The target is the toxin Doc, from a bacterium of the Terrabacteria group: MIYYPDLDITLKIYRKVINETGGSYGIRDLGLLEAALARPRATFDGNDLYPTLFAKAAVLAESIAKNHPFIDGNKRMAVVLASIFLERNGYRCSAMQKEWVKFGVELAESKLDLNKIIQWFHLHCQPL

The starting design is a minibinder of 89 residues: MSEEEKELELKAKLEFELKGKKVIGEKYVDEDGRNHYRIRADDEELQFSYKKTIDLDKENVEHIVAVIFNLENDSDENNNLREFLRRAQ

Predicted complex (target, then binder):
């Protein structure tokens, strides 16, 4: 069974992210956040649109980075939440600080298609 | 008709004490009909907007405060998050 972060866990993570990075605690649009959290489970005609764990992580990160559901911290939350999703599903994620930052910026600037996001997580997240 | 900035009308306010902290919950509605919520406990605050209505009652506000402002006390998630953020630094 795949673990999916719910809204409560996501807000706990967000509080810690904002505590460490600074900025305003706030959700710009809760509907957009709910949609981002739901996207990894999206189906069409009974089939997963994103059938692999890495595809699921990638769309979670992409949705947050592009749609900005938070007032502040969208880039960091995109990377952190997707990484925690993978870590809860049997992976360990690590990278140098500058690699985390570069990835967050590239996500926010829409410079990465879905496959490149998937490849980034493959490179930096290893099976437990 | 909207002006250049939206005005918020206060629709509900709840104030109580929880474990020695003053808790304030407020609900506003903007001129487009969207709900805006502000939840404070001492010096911590969360703001959010939402199209749906959340009842601003003591049980719901206590839940939000427990989830958001009391993370440190009780979760394997908190321990895993600290470990992950350490590795991400």
């Amino acid at each position: 069974m795949i673990y999916y972060p719910d809204l409560d866990i996501t807000l706990k993570i967000y509080r810690k992210v904002i505590n460490e990075t600074g900025g305003s605690y706030g959700i710009r649009d809760l509907g957009l956040l709910e949609a981002a959290l739901a996207r990894p489970r999206a189906t069409f005609d009974g089939n997963d649109l994103y059938p692999t764990l890495f595809a699921k992580a990638a769309v979670l990160a992409e949705s947050i980075a592009k749609n900005h559901p938070f007032i502040d911290g969208n880039k960091r939350m995109a990377v952190v939440l997707a990484s925690i999703f993978l870590e809860r599903n049997g992976y360990r994620c690590s990278a140098m600080q500058k690699e985390w930052v570069k990835f967050g910026v590239e996500l926010a600037e829409s410079k990465l298609d879905l496959n490149k996001i998937i490849q980034w997580f493959h490179l930096h997240c290893q099976p437990l | 008709m909207s002006e250049e900035e939206k005005e918020l009308e206060l629709k509900a306010k709840l104030e109580f004490e929880l474990k020695g902290k003053k808790v304030i919950g407020e609900k506003y509605v903007d001129e487009d009909g969207r709900n805006h919520y502000r939840i404070r406990a001492d010096d911590e605050e969360l703001q959010f907007s939402y199209k749906k209505t959340i009842d601003l009652d003591k049980e719901n506000v206590e839940h939000i405060v427990a989830v958001i402002f009391n993370l440190e006390n009780d979760s394997d998630e908190n321990n895993n998050l600290r470990e992950f953020l350490r590795r991400a630094q």

The site on Doc includes a helix running through Asp8, Leu11, Arg15 and Lys16, a loop from Tyr25 to Asp29, and helical residues such as Leu30, Glu34, Glu87 and Trp100. The binder meets it with its fourth strand, two helices and the loop between them. All structures here are computed models, and every binding outcome is a prediction drawn from them.

## Trial 1: Position 48

May I ask whether Phe48Tyr in the binder is bad news for binding? Yes, it is predicted to be bad news. Phe48, on the fourth strand, rests against Doc's Ile27 and Leu30, and with tyrosine the binder cannot be placed reliably. The added hydroxyl probably suits this greasy patch poorly.

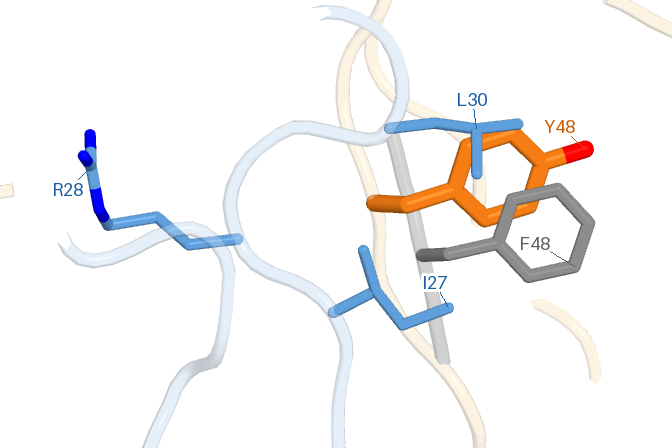
Phe48Tyr beside Doc's Ile27, Arg28 and Leu30, with the old side chain gray, the new one orange and the target's residues blue. These views use one predicted model apiece and draw its polar contacts as dashes; some don't hold up in repeat predictions, and the text doesn't count them.

## Trial 2: Positions 23, 71 and 81

Are Val23Ile, Leu71Ile and Leu81Met likely to reinforce the interaction? No, they likely leave it as is. Position 23 makes no lasting contact either way. In the binder's loop, Ile71 gives up leucine's packing on Doc's Lys12, Arg15 and Lys16. On its second helix, Met81 trades Doc's Ile13 and Lys16 for a brush with Val80 and Ile84. The binder's Arg87 also loses its salt bridge to Doc's Glu87, so these contacts seem dispensable here.

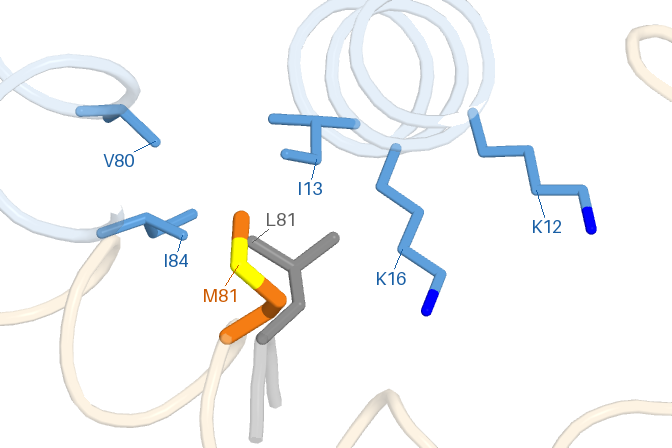
Leu81Met among Doc's Lys12, Ile13, Lys16, Val80 and Ile84.

## Trial 3: Position 77

Is Glu77Val deleterious to binding? No, it is predicted to be neutral. The binder's loop glutamate packs on Doc's Ile9 and forms a salt bridge with Doc's Arg88, whereas valine only grazes Ile13. Exposed salt bridges compete with water, which may be why this one is not missed.

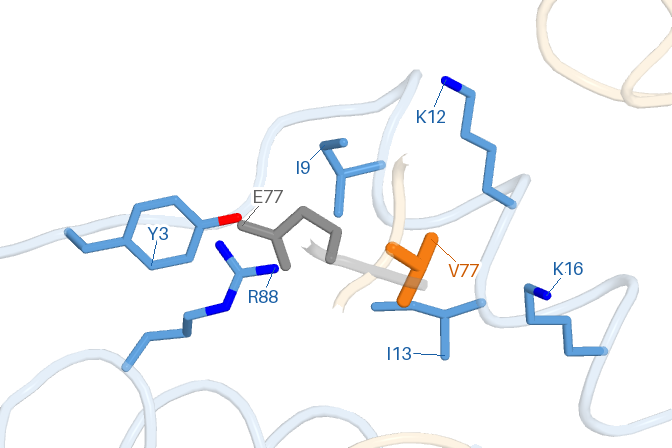
Glu77Val near Doc's Ile9, Ile13 and Arg88.

## Trial 4: Positions 48, 69 and 81

Could you say whether the binder attaches better after Phe48Ala, Phe69Leu and Leu81Asn? No, it is expected to attach less well, and no dependable pose emerges. Alanine removes the ring covering Doc's Ile27 and Leu30, while asparagine makes a packing residue polar. Phe69, on the first helix, binds Doc's Arg15 through backbone atoms that leucine shares. The blame cannot be divided.

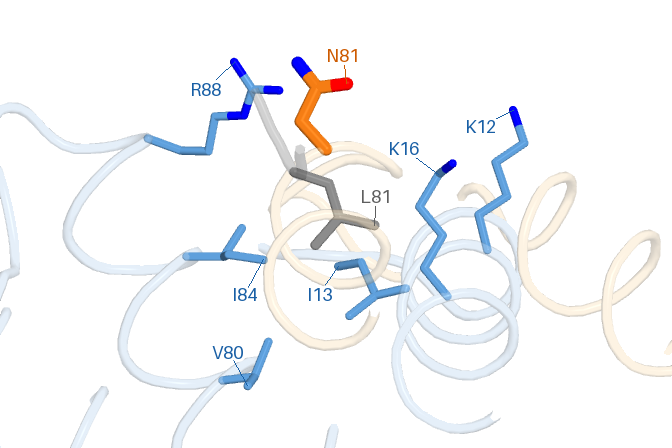
Leu81Asn laid onto the earlier pose, near Doc's Lys12, Ile13 and Lys16.

## Trial 5: Positions 67, 71 and 88

Would Val67Ala, Leu71Gln and Ala88Arg strengthen the grip? No, the predicted grip weakens, and the pose is uncertain. The binder's Val67 lies against Doc's Asp8 and Lys12, Leu71 against Lys12, Arg15 and Lys16, and Ala88 against Trp100. Shrinking the first, making the second polar or charging the third could each disturb nonpolar packing.

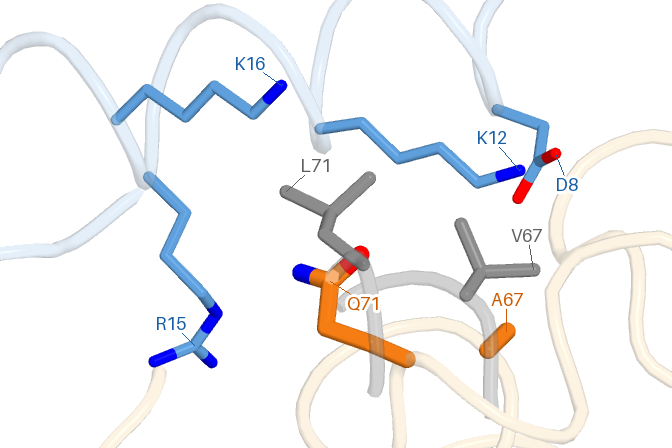
Leu71Gln and Val67Ala near Doc's Asp8, Lys12, Arg15 and Lys16.

## Trial 6: Positions 48, 76 and 88

Are Phe48Tyr, Asp76Lys and Ala88Met bad news for binding? Yes, the prediction is bad news, with no trustworthy pose. The binder's Asp76 has no stable partner on Doc, and methionine adds bulk where Ala88 meets Doc's Trp100. Since Phe48Tyr is unfavorable alone, it could suffice to explain this.

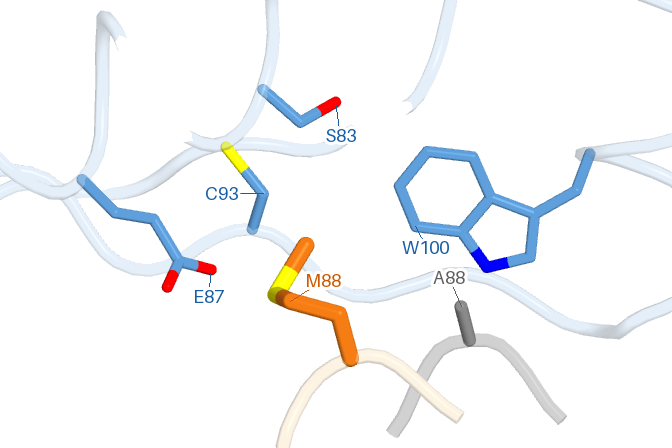
Ala88Met laid onto the earlier pose, near Doc's Ser83, Glu87, Cys93 and Trp100.

## Trial 7: Positions 77, 85 and 88

Is the interaction likely to be reinforced by Glu77Ser, Leu85Val and Ala88Leu? No, it likely stays as is. Ser77 gives up the salt bridge to Doc's Arg88. On the second helix, Val85 keeps Doc's Glu20 and adds Val17, while Leu88 keeps Trp100 and adds Val80. The binder's Leu71 slips off Lys12 and Lys16, so gains and losses may cancel.

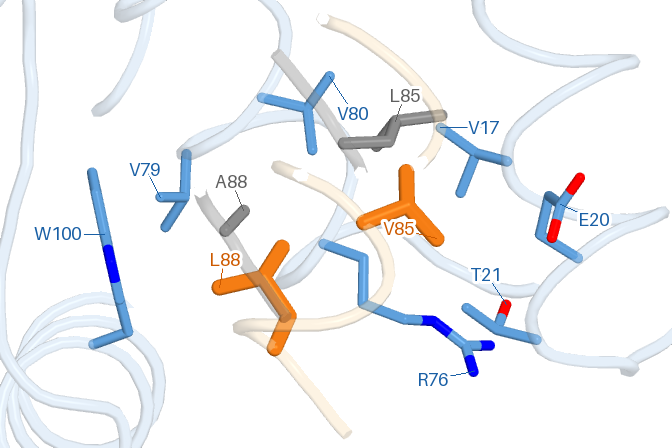
Leu85Val and Ala88Leu near Doc's Val17, Glu20, Val80 and Trp100.

## Trial 8: Positions 44, 47 and 69

Are Glu44Asp, Gln47Leu and Phe69Ile deleterious? Yes, they are computed to be deleterious, leaving the binder's placement in doubt. The shorter aspartate may miss Glu44's salt bridge to Doc's Arg15. The binder's Gln47 and Phe69 bond to Doc's Ile27 and Arg15 through backbone atoms, so those contacts do not readily explain the loss.

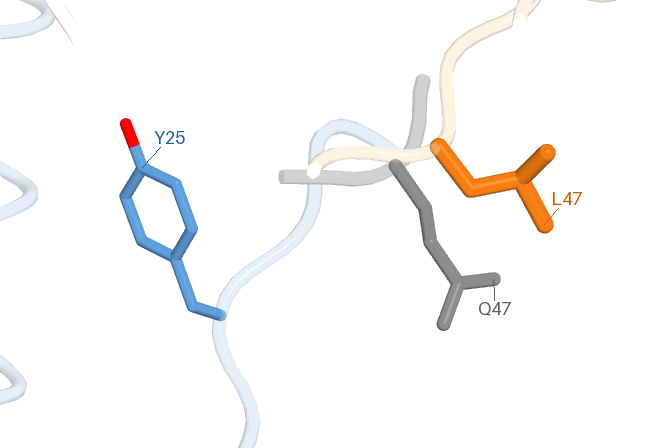
Gln47Leu beside Doc's Tyr25.

## Trial 9: Positions 45, 50 and 63

Does the binder attach better after Glu45Val, Tyr50Phe and His63Asn? No, it is predicted to attach less well, without a settled pose. Glu45 only brushes Doc's Tyr25, but the binder's Tyr50 hydrogen-bonds to Doc's Glu34, and His63 to Asp8. Phenylalanine lacks the hydroxyl and asparagine has less reach, so either could be responsible.

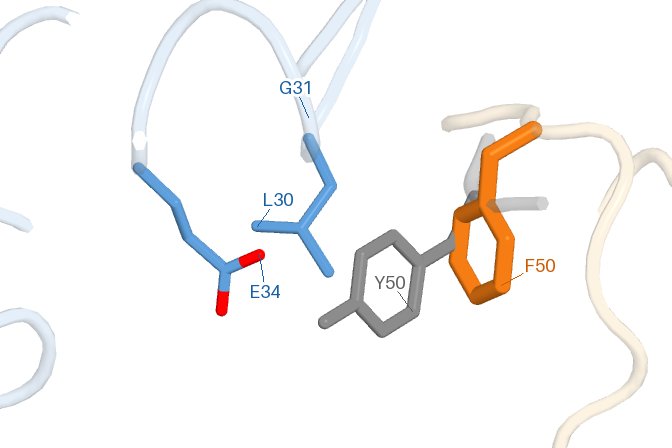
Tyr50Phe beside Doc's Leu30, Gly31 and Glu34.

## Trial 10: Positions 45, 63 and 71

Would Glu45Lys, His63Gln and Leu71Val strengthen the grip? No, they weaken it in the model, which finds no convincing pose. They reverse a charge near Doc's Tyr25, replace the partner of Doc's Asp8 and shorten the side chain lying along Lys12, Arg15 and Lys16. No single cause can be isolated.

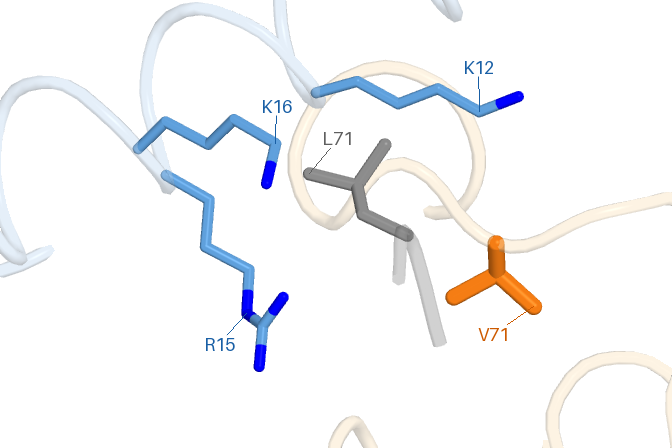
Leu71Val laid onto the earlier pose, near Doc's Lys12, Arg15 and Lys16.

## Trial 11: Positions 68, 80 and 81

May I ask whether Ile68Val, Asn80Ser and Leu81Phe are bad news? No, they are predicted to be good news, and all three are carried forward. The binder shifts, and Val68 packs on Doc's Tyr25 instead of Leu11. Ser80 hydrogen-bonds to Doc's Asp8, where asparagine only grazed Arg88, while the binder's His63 loses its bond to Asp8. Phe81 leaves Ile13 and Lys16 for Doc's Leu7 and Leu11, plausibly better company for a nonpolar ring. The credit belongs to the set.

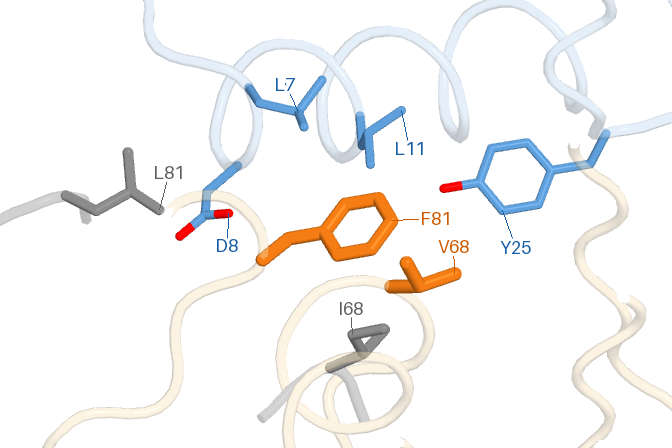
Leu81Phe and Ile68Val near Doc's Leu7, Asp8, Leu11 and Tyr25, with the old binder laid onto the new pose.

## Trial 12: Position 46

Is Leu46Phe likely to reinforce the interaction? Yes, it is likely reinforced by a large margin, and this becomes the best design so far. Leucine on the fourth strand reaches only Doc's Tyr25, whereas phenylalanine spans Tyr25, Gly26 and Ile27. The binder's Gln47 and Val68 also gain backbone hydrogen bonds to Tyr25. A flat ring can lie close over glycine, and this one probably steadies the strand against Doc's loop.

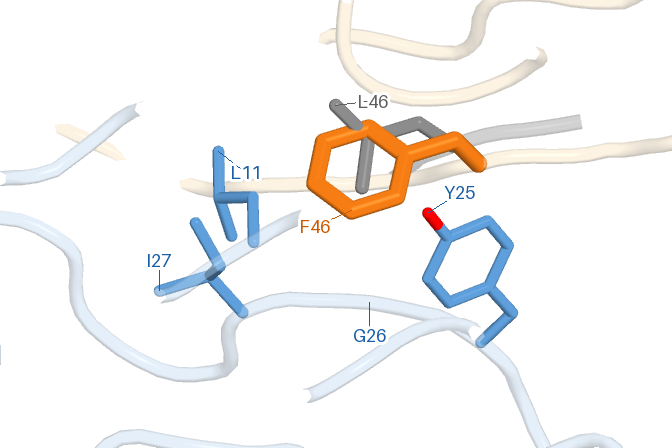
Leu46Phe beside Doc's Leu11, Tyr25, Gly26 and Ile27.

## Trial 13: Position 85

Is Leu85Asp deleterious to binding? No, it is predicted to be advantageous, and it is kept. Leucine packs on Doc's Leu7 and Leu30, while aspartate has no lasting contact. The pose shifts: the binder's Phe81 moves from Doc's Leu7 and Leu11 to Lys16, His63 regains Doc's Asp8, and Arg87 forms a salt bridge with Doc's Glu87. Removing a sticky side chain may let the second helix settle into a better position.

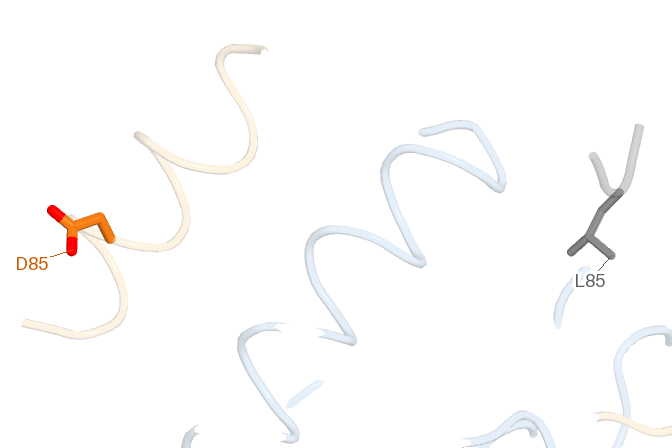
Leu85Asp, with the old binder laid onto the new pose and no target residue close enough to draw.

## Trial 14: Positions 1, 69 and 84

Could you say whether the binder attaches better after Met1Pro, Phe69Tyr and Phe84Ile? No, it is expected to attach far less well than the best design so far. Position 1 has no steady contact either way. Phe69 packs on Doc's Tyr25, which tyrosine only skims, and Phe84 packs on Doc's Lys16 and Val17, which isoleucine leaves. The pose shifts and the salt bridge to Doc's Glu87 breaks. Lost ring packing is the likely cause, though neither ring is tested alone.

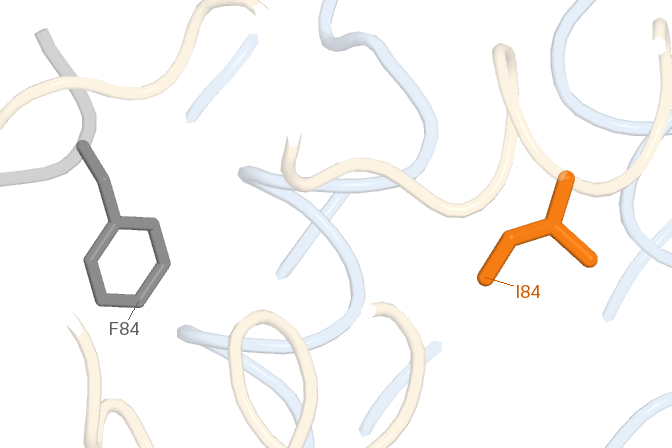
Phe84Ile, with the old binder laid onto the new pose and no target residue close enough to draw.

## Trial 15: Position 50

Would Tyr50Trp strengthen the grip? No, it weakens the predicted grip. The binder's tyrosine covers Doc's Leu30, Gly31 and Glu34 and hydrogen-bonds to Glu34, but tryptophan keeps only Leu30. The binder shifts, returning Phe81 to Doc's Leu7 and Leu11 and breaking the bonds made by His63 and Arg87. Tyrosine's size and hydroxyl both seem to suit this spot.

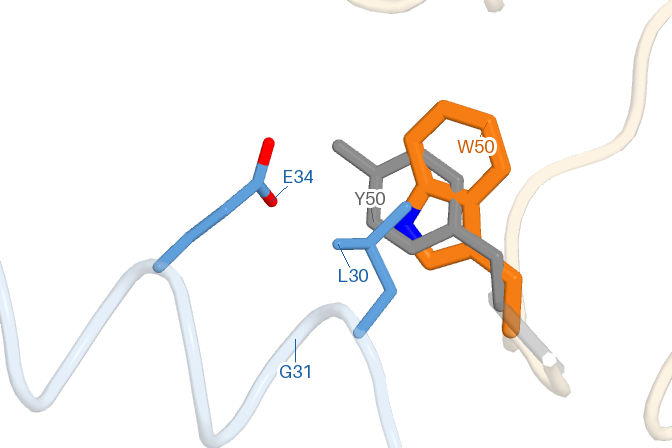
Tyr50Trp beside Doc's Leu30, Gly31 and Glu34.

## Trial 16: Position 14

Is Leu14Val bad news for binding? No, it is predicted to be neither good nor bad, and it is not kept. On the binder's first strand, neither side chain makes steady contact with Doc, so the interface probably has little to lose.

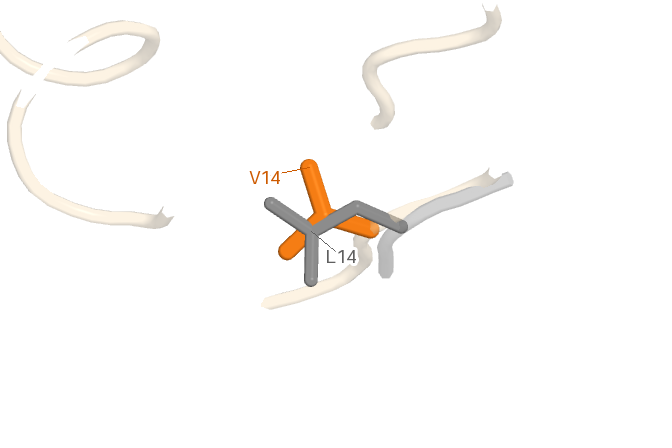
Leu14Val, with no target residue close enough to draw.

## What Doc wants from a binder

The best design overall comes from trial 13 and carries Leu46Phe, Ile68Val, Asn80Ser, Leu81Phe and Leu85Asp. It has a confidently modelled interface and is predicted to bind far better than the start: MSEEEKELELKAKLEFELKGKKVIGEKYVDEDGRNHYRIRADDEEFQFSYKKTIDLDKENVEHIVAVVFNLENDSDENNSFREFDRRAQ

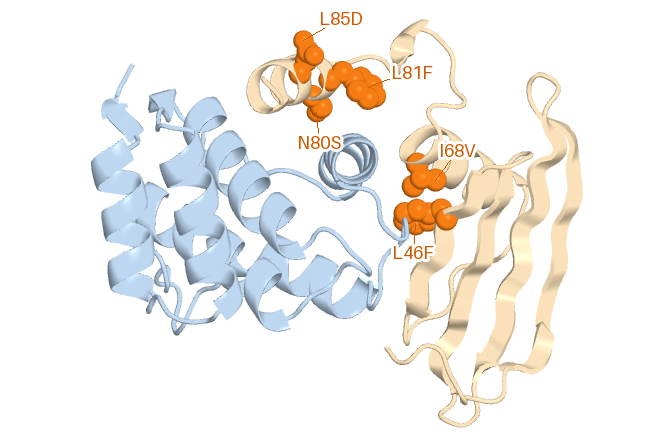
The final complex, with Doc pale blue, the binder pale orange and the side chains that differ from the start as orange spheres.

The predictions favor a binder strand whose backbone, at Gln47 and Ser49, pairs with Doc around Ile27 and Leu30. Three rings flank those bonds: Phe46 over Doc's Tyr25 to Ile27, Phe48 on Ile27 and Leu30, and Tyr50 offering its hydroxyl to Glu34. These have the clearest support, from single mutations.

On the binder's helices, the models favor nonpolar side chains: Val67 against Doc's Leu11, Val68 and Phe69 against Tyr25, and Phe81 and Phe84 around Lys16. The binder's His63 and Arg87 supply polar partners for Doc's Asp8 and Glu87, and its Arg34 pairs with Doc's Asp29, though none is tested alone.

The predictions argue against tyrosine at binder position 48, tryptophan at 50 and, less certainly, replacing the rings at 69 and 84 together. They also prefer aspartate to leucine at 85, where giving up a nonpolar contact appears to improve the fit of the whole binder.